Substitutions in a minibinder against a group 1 truncated hemoglobin

The target was a group 1 truncated hemoglobin from Pseudomonadota, possibly a single domain of the full protein. Its binding site was a largely helical surface, rich in aromatic and aliphatic side chains and bordered by charged ones.

Target sequence: MRDVFKRIGGKAAVDAAVDRFYEYMLTDDRVKHFFANTNMEKQRQHQKDFISFALGAEGGYAGKDMRSAHQHMVDHMGLSDVHFDATVENLVKALRDLNVPEDIIADAGAIVESTRTDVLCR

The starting binder had 67 residues, forming a short N-terminal loop and two helices.

Starting sequence: MFFFFILIAYVFVRLFYSLFRREFEEARRRGRSREEIEELRREFRRDRRELLRVLRELYRRWARRLQ

Modelled complex:
Amino acid sequence: MRDVFKRIGGKAAVDAAVDRFYEYMLTDDRVKHFFANTNMEKQRQHQKDFISFALGAEGGYAGKDMRSAHQHMVDHMGLSDVHFDATVENLVKALRDLNVPEDIIADAGAIVESTRTDVLCR
Amino acid sequence: MFFFFILIAYVFVRLFYSLFRREFEEARRRGRSREEIEELRREFRRDRRELLRVLRELYRRWARRLQ
């Protein structure tokens, strides 16, 4: 009970879940092309947005950082609902593969869904 | 890599906060002692630090892999 982080499997489970999620994303024909452009890896705005998010995680929702991080994909790569849906599916699959309890998976799904409008810059 | 990493990192941070909020609410509802509540606060701070460290390490790892 008092080891809440252990209930989601601890740091090893977070590490494995993120790795599995990326493996699904990189092999999913619906979304893998969003990773092909190395210019996105070099954008200083993306790095700044992550640093801002990491520093502000204690303070709540980072919707502006979410929009900034995805603006290029929306404006120039066609990021839309079909790609967001694929991302949610891949997150859920990754969590299930690691035997995360279904109630926690449902919470994660609701959290990711709450970001849709900001991620899609609407 | 960065465009989806910030999203997944946000999900895990929010999930962590949600789970600890439930623990604090349950402790208050059950009338736990001051000492028990303070121990839960210490656990929260420790685990938050560990989560952020793990996410930072993951960012560096995937940034290297995708360069």
């Amino acid at each position: 009970m008092r080891d809440v982080f252990k209930r989601i499997g601890g740091k090893a489970a977070v590490d494995a879940a993120v790795d599995r999620f990326y493996e699904y994303m990189l092999t999913d024909d619906r979304v893998k092309h969003f990773f092909a452009n190395t210019n996105m890896e070099k954008q200083r705005q993306h790095q700044k947005d992550f640093i801002s998010f990491a520093l502000g995680a204690e303070g709540g929702y980072a919707g502006k950082d979410m929009r900034s991080a995805h603006q290029h994909m929306v404006d120039h790569m066609g990021l839309s609902d079909v790609h967001f849906d694929a991302t949610v599916e891949n997150l859920v699959k990754a969590l299930r593969d690691l035997n995360v309890p279904e109630d926690i998976i449902a919470d994660a799904g609701a959290i990711v869904e709450s970001t849709r409008t900001d991620v899609l810059c609407r | 890599m960065f465009f989806f990493f910030i999203l997944i990192a946000y999900v895990f941070v929010r999930l962590f906060y949600s789970l600890f909020r439930r623990e604090f609410e349950e402790a208050r509802r059950r009338g736990r002692s001051r000492e028990e509540i303070e121990e839960l606060r210490r656990e929260f701070r420790r685990d938050r630090r560990e989560l952020l460290r793990v996410l930072r390490e993951l960012y560096r790892r995937w940034a290297r892999r995708l360069q």

All structures and binding effects described here came from computation, and none was measured. Each candidate was built on the current lead, initially the starting design, and compared with it. Substitutions always refer to the binder.

1. Predicted binding after F2Y+D47V was essentially unchanged. In the binder's loop, Y2 gained a hydrogen bond to the backbone of target H46 but lost the contacts with target Q47 and F50. In the second helix, V47 removed a negative charge near target D3. Neither apparent gain brought a net benefit, and the lead was kept.

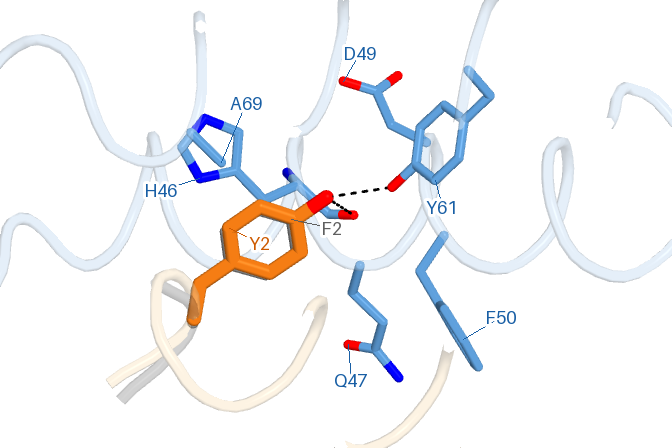
F2Y near target H46, Q47, F50 and A69, with the old side chain in gray, the new one in orange and target residues in blue. These views use one predicted model apiece and draw its polar contacts as dashes; a bond that most other predictions lack is treated as absent in the text.

2. I8M+R61M was predicted to be unfavorable for binding and was dropped. M8, in the first helix, still lay against target F21 and L91. In the second helix, uncharged M61 could not keep the salt bridges from R61 to target D15 and D19. Their loss was the likelier cause, although the substitutions were not separated.

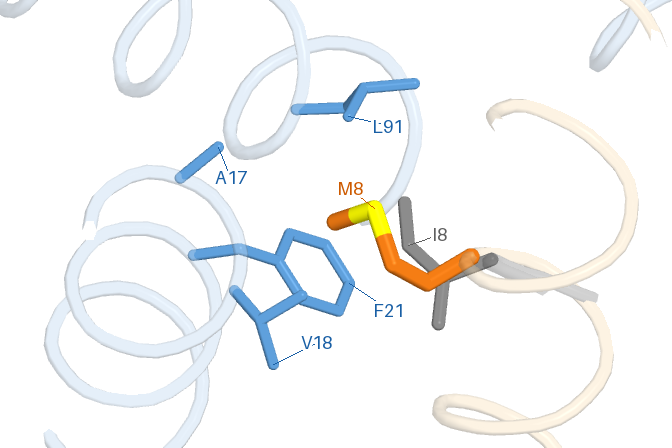
I8M beside target V18, F21 and L91.

3. With Y17D+F20M, the binder was expected to bind as before, so the lead stood. D17 gave up the tyrosine's contact with target E58, and M20 only grazed target V4, while binder F16 moved against target V4 and F5. Both replaced aromatics in the first helix appeared dispensable.

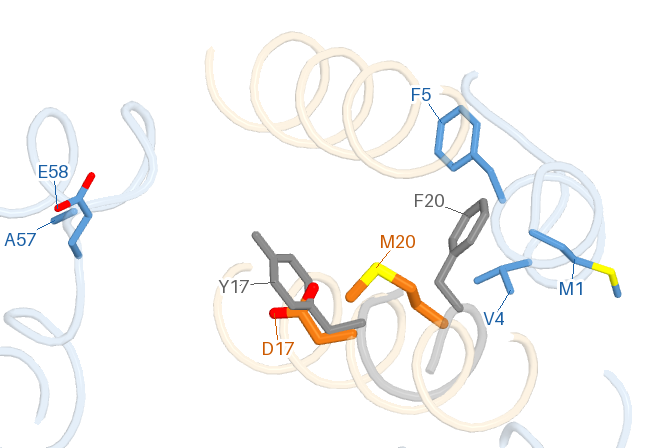
Y17D and F20M with target V4, F5 and E58.

4. Against the current lead, the F5L+V11Y variant lost heavily on predicted affinity and was discarded. Binder F5 had rested against target Y22 and F50, and binder V11 against target A108, I111 and V112. The variant could not be placed reliably, so its contacts were unknown. Crowding by the large tyrosine and loss of the aromatic ring at position 5 were both plausible causes.

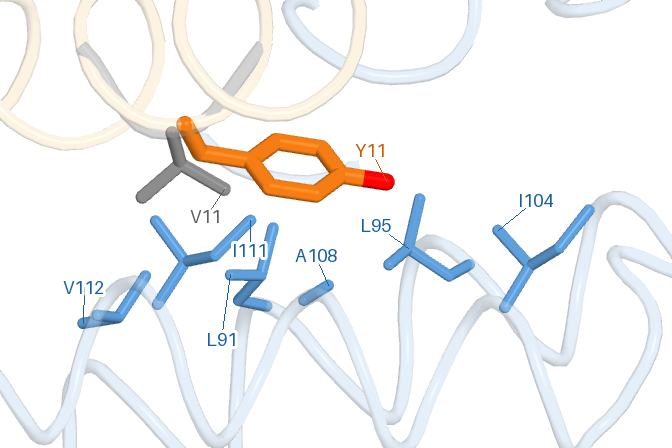
V11Y among target L91, A108, I111 and V112.

5. Modelled binding after Y17R+R61K stayed about the same, as did the lead. R17 found no lasting partner, while K61 preserved the salt bridges to target D15 and D19. Together with candidate 2, this suggested that position 61 needed a positive charge and that lysine could supply it.

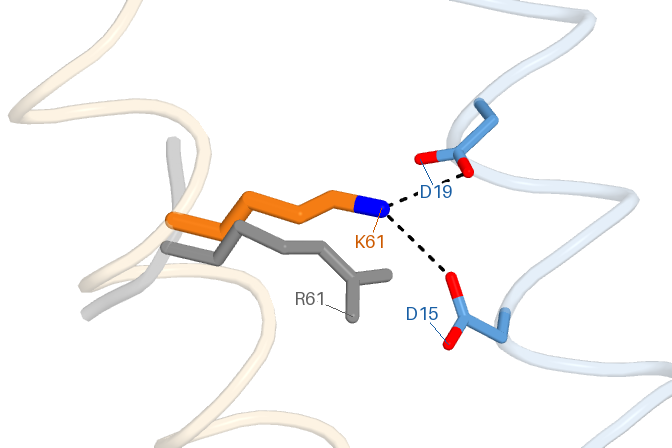
R61K facing target D15 and D19.

6. F2L+Y17E was predicted to be favorable for binding and became the current lead. L2 left the phenylalanine's site at target H46, Q47, F50 and A69 to lie against target Y22, and its backbone hydrogen-bonded to target Q43. The backbone hydrogen bond of binder F3 switched from target H70 to Y22. Since E17 made no persistent contact, the rearranged loop was the more plausible source of the gain, though F2L was not tested alone.

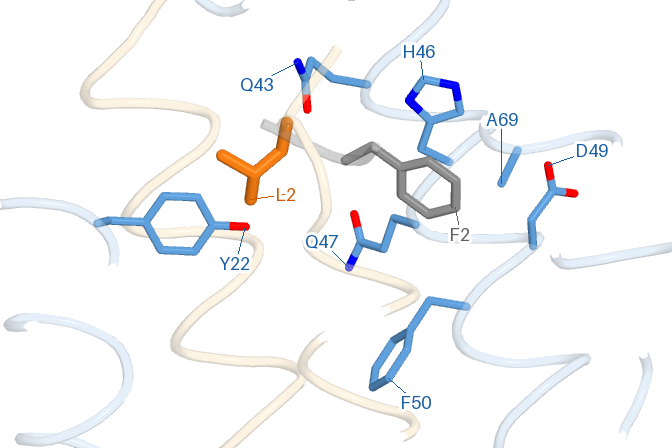
F2L with target Y22, Q43, H46, Q47 and F50.

7. Carrying L19H+A63G, the binder was expected to bind less readily, and the pair was dropped. H19, in the first helix, kept target V4 but lost R7 and I104. G63 removed a marginal contact with target Q43 and may have loosened the second helix, as glycine often does. Binder L2 and F3 also lost their hold on target Y22, leaving several possible causes.

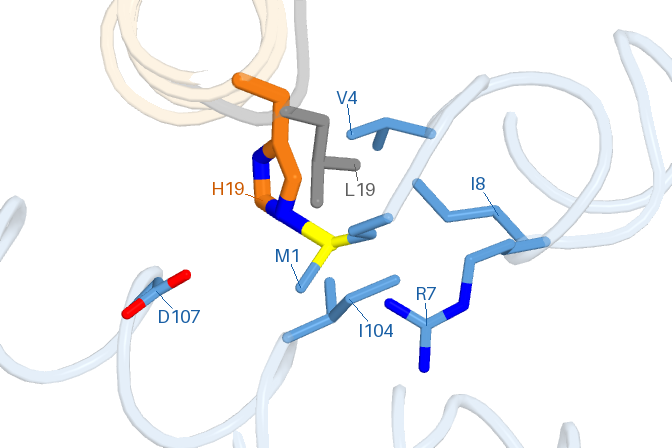
L19H near target V4, R7 and I104.

8. The M1P+F44Y variant tied with the current lead on predicted affinity and was not adopted. P1 lost the methionine's contact with target M73 and its backbone hydrogen bond to target Q43. Position 44, in the second helix, stayed clear of the target with either ring. The terminal contacts appeared to matter little in this lead.

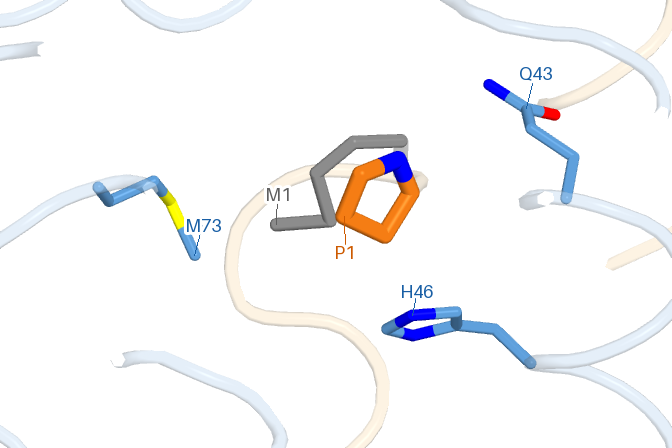
M1P beside target Q43 and M73.

9. Computed binding after I6Y+E23Q was about level, leaving the lead in place. Both positions lay in the first helix. Y6 kept target F50 and extended to M66 and A69, whereas Q23 left target V4 and only brushed R2. Any benefit from the larger ring was either small or offset.

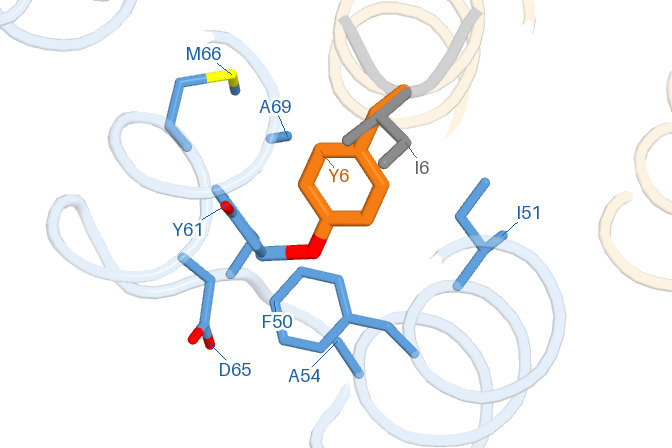
I6Y among target F50, M66 and A69.

10. I6M+L58Y was predicted to be strongly unfavorable for binding and was rejected. M6 kept target F50 and added D65 and A69. In the second helix, Y58 retained target D15 and V18 and formed hydrogen bonds to D19. However, binder R61 came close to the like-charged target K11, and binder L2 and F12 lost target Y22 and V14, respectively. The bulky Y58 may have shifted the fit, but its effect was not isolated.

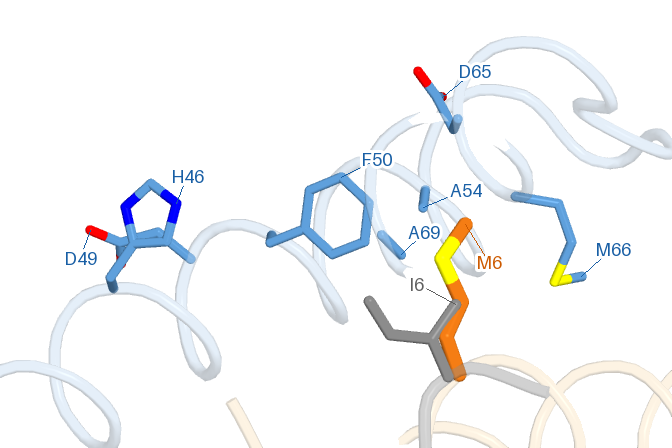
I6M with target F50, D65 and A69.

11. With L7A+Y59F, the binder was expected to bind much as before, and the lead was retained. A7, in the first helix, kept target M66 but no longer reached V112, T115 or V119. F59, in the second, lacked the hydroxyl for hydrogen bonding to target Q43. These interactions seemed expendable, or were offset by new loop contacts.

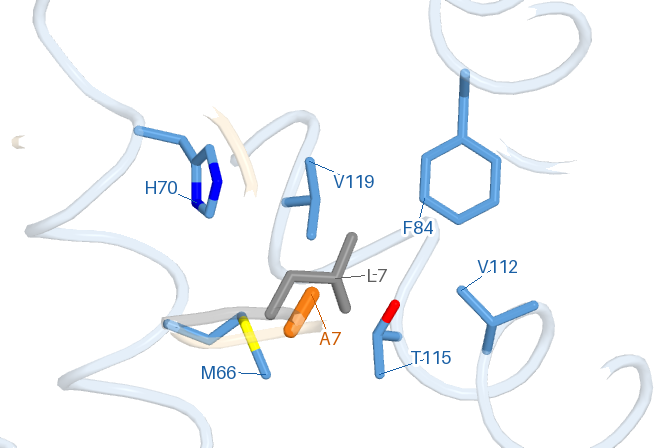
L7A near target M66, V112, T115 and V119.

12. Against the current lead, the F5L+V11I variant fell far behind on predicted affinity and was discarded. L5 kept its interactions with target Y22 but lost F50, and I11 exchanged target A108 for L91. Binder L2 and F4 also lost contacts. As in candidate 4, F5L came with a larger residue at position 11, so either or both could have been responsible.

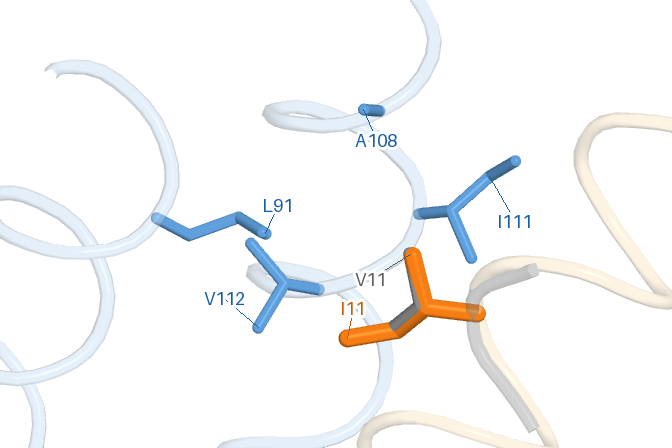
V11I among target L91, A108, I111 and V112.

13. Predicted binding after E17K+E26L was effectively unchanged, and neither substitution was kept. K17 hydrogen-bonded to the backbone of target A57 and E58, and binder R48 gained a salt bridge to target E58. L26, also in the first helix, scarcely reached target R2. The new polar contacts probably gained little because water competes for such partners at an interface's edge.

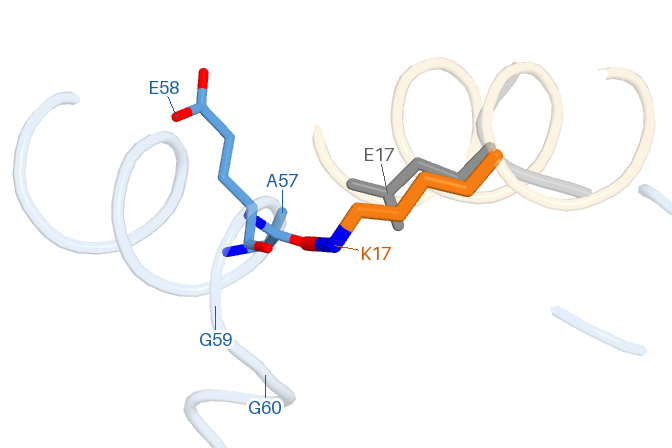
E17K beside target A57 and E58.

14. F3P+I6Y was predicted to favor binding and became the current lead. P3 kept the backbone hydrogen bond to target Y22 and the contact with F35, while binder F4 took over target F34 and M73 from the former F3. Y6 spread across target F50, A54, D65, M66 and A69. Because I6Y had brought no net gain in candidate 9, proline may have helped by stiffening the loop, alone or in concert with the tyrosine.

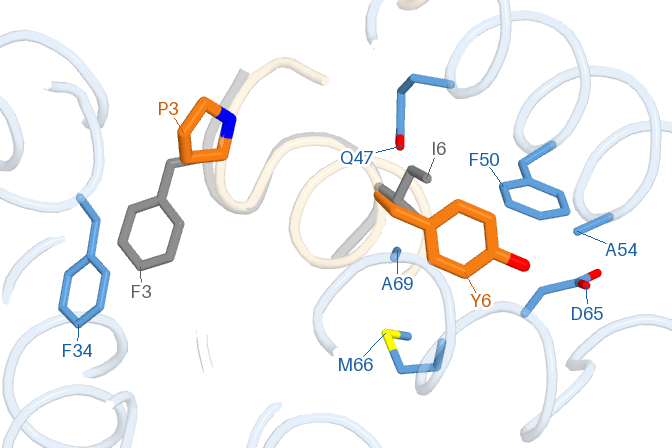
F3P and I6Y with target F34, F50, A54, M66 and A69.

15. Given L15M+E43S, the binder was expected to bind about as readily, so the lead held. M15, in the first helix, kept target A108 and I111 but lost I104 and D107. Position 43, in the second, remained marginal as serine. A different nonpolar side chain at position 15 appeared to be tolerated.

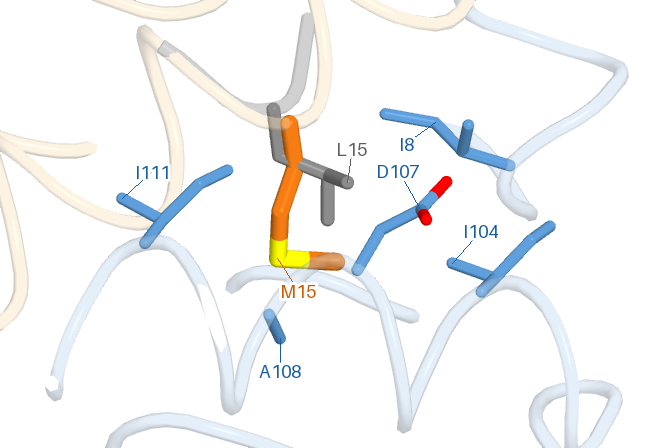
L15M near target I104, D107, A108 and I111.

16. The M1P+P3F variant lost by a wide margin to the current lead on predicted affinity and was dropped. The loop shifted: P1 moved from target Q47 to F35 and T38, and F3 lay against target H70 and M73 without the hydrogen bond to Y22. Since M1P had been tolerated in candidate 8, removal of P3 was the stronger suspect, although that earlier loop had differed.

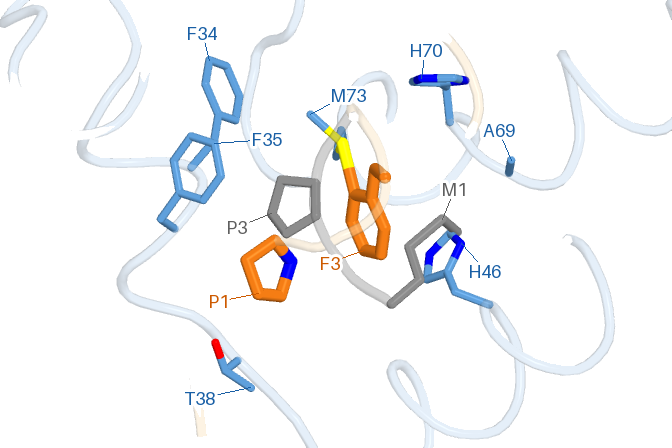
M1P and P3F with target F35, T38, H70 and M73, the old binder overlaid on the new pose.

17. Modelled binding after L19H+R60E was roughly the same, and the lead was unaltered. H19 again lost target R7 and I104, but this time hydrogen-bonded to target D107. E60, in the second helix, removed a positive charge near target K48. L19H was thus not always costly, whether because it was compensated here or because A63G had caused the earlier loss.

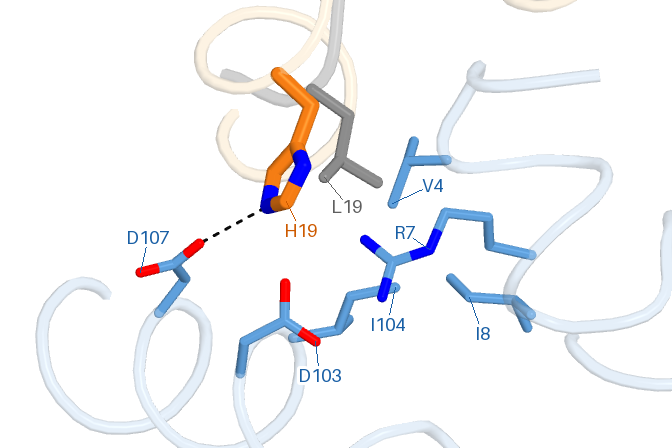
L19H with target V4, R7, I104 and D107.

18. F44Y+L58A was predicted to be neutral for binding and was not carried forward. Y44 again stayed off the target, and A58 kept target V18 while losing D15. Compared with candidate 10, this suggested that position 58 accepted a smaller side chain more easily than a larger one.

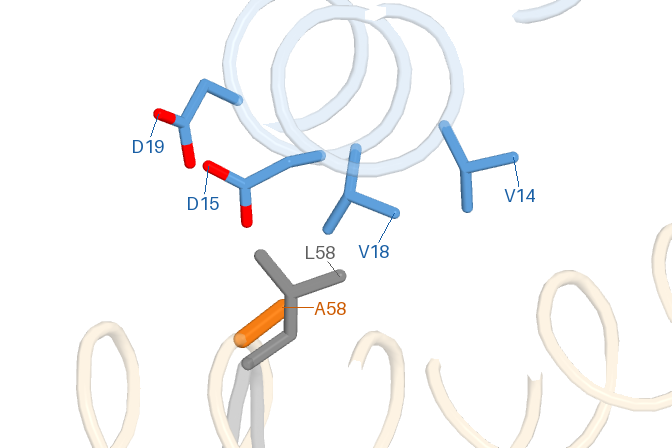
L58A beside target D15 and V18.

19. With M1W+L51A, the binder was expected to bind far less readily, and the pair was rejected. W1 occupied target Y22 and F35, apparently displacing binder L2 and P3, and P3 moved to target A69 and H70. In the second helix, A51 kept target F5 but lost V14. Both the loop shift and the reduced nonpolar burial could have contributed.

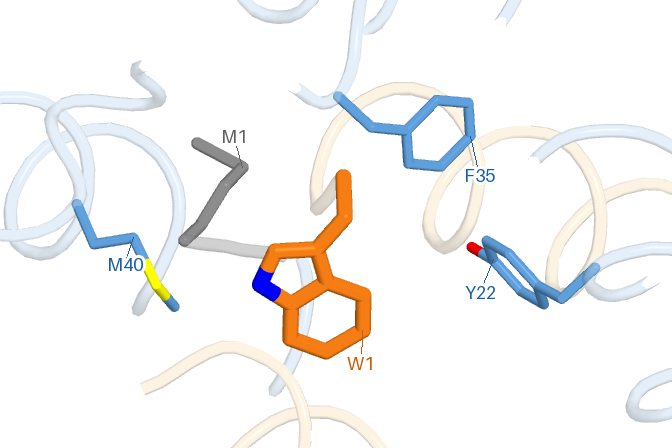
M1W with target Y22, F35 and M40, the old binder overlaid on the new pose.

The best design was candidate 14, which carried F2L+F3P+I6Y+Y17E. Its predicted binding was far better than that of the starting design, and its interface was modelled with confidence.

Final sequence: MLPFFYLIAYVFVRLFESLFRREFEEARRRGRSREEIEELRREFRRDRRELLRVLRELYRRWARRLQ

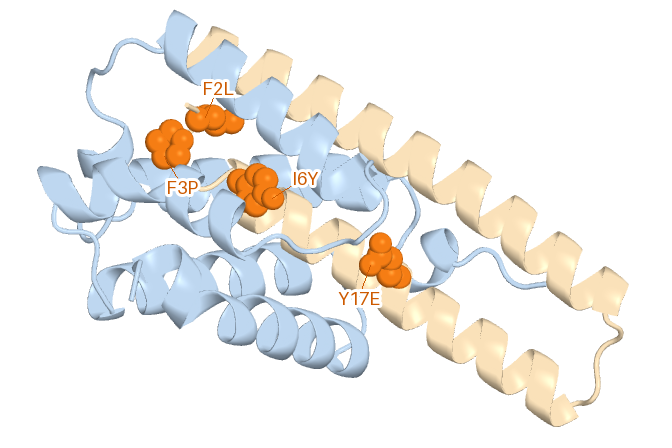
The final complex, with the target in pale blue, the binder in pale orange and side chains that differ from the start as orange spheres.

Overall, the predictions favored a binder whose loop held target Y22, with leucine at position 2, proline at 3, and backbone hydrogen bonds from positions 3 and 5. This arrangement set binder F4 against target M25, F34, F35, M73 and L79. In the first helix, they favored retaining phenylalanine at 5 and the compact valine at 11, with tyrosine at 6 covering target F50 through A69. Binder I8, Y10, F12 and L15 completed the largely nonpolar face.

In the second helix, the predictions favored a positive residue at 61 opposite target D15 and D19, a small or medium aliphatic residue at 58, and retention of leucine at 51. Binder positions 17, 20, 43 and 44 appeared permissive. Changes to avoid, each inferred from paired substitutions, were F5L with a larger residue at 11, tyrosine at 58, loss of the charge at 61, glycine at 63, and loop changes that pulled position 3 away from target Y22. Extra hydrogen bonds at the periphery did not reliably improve predicted binding.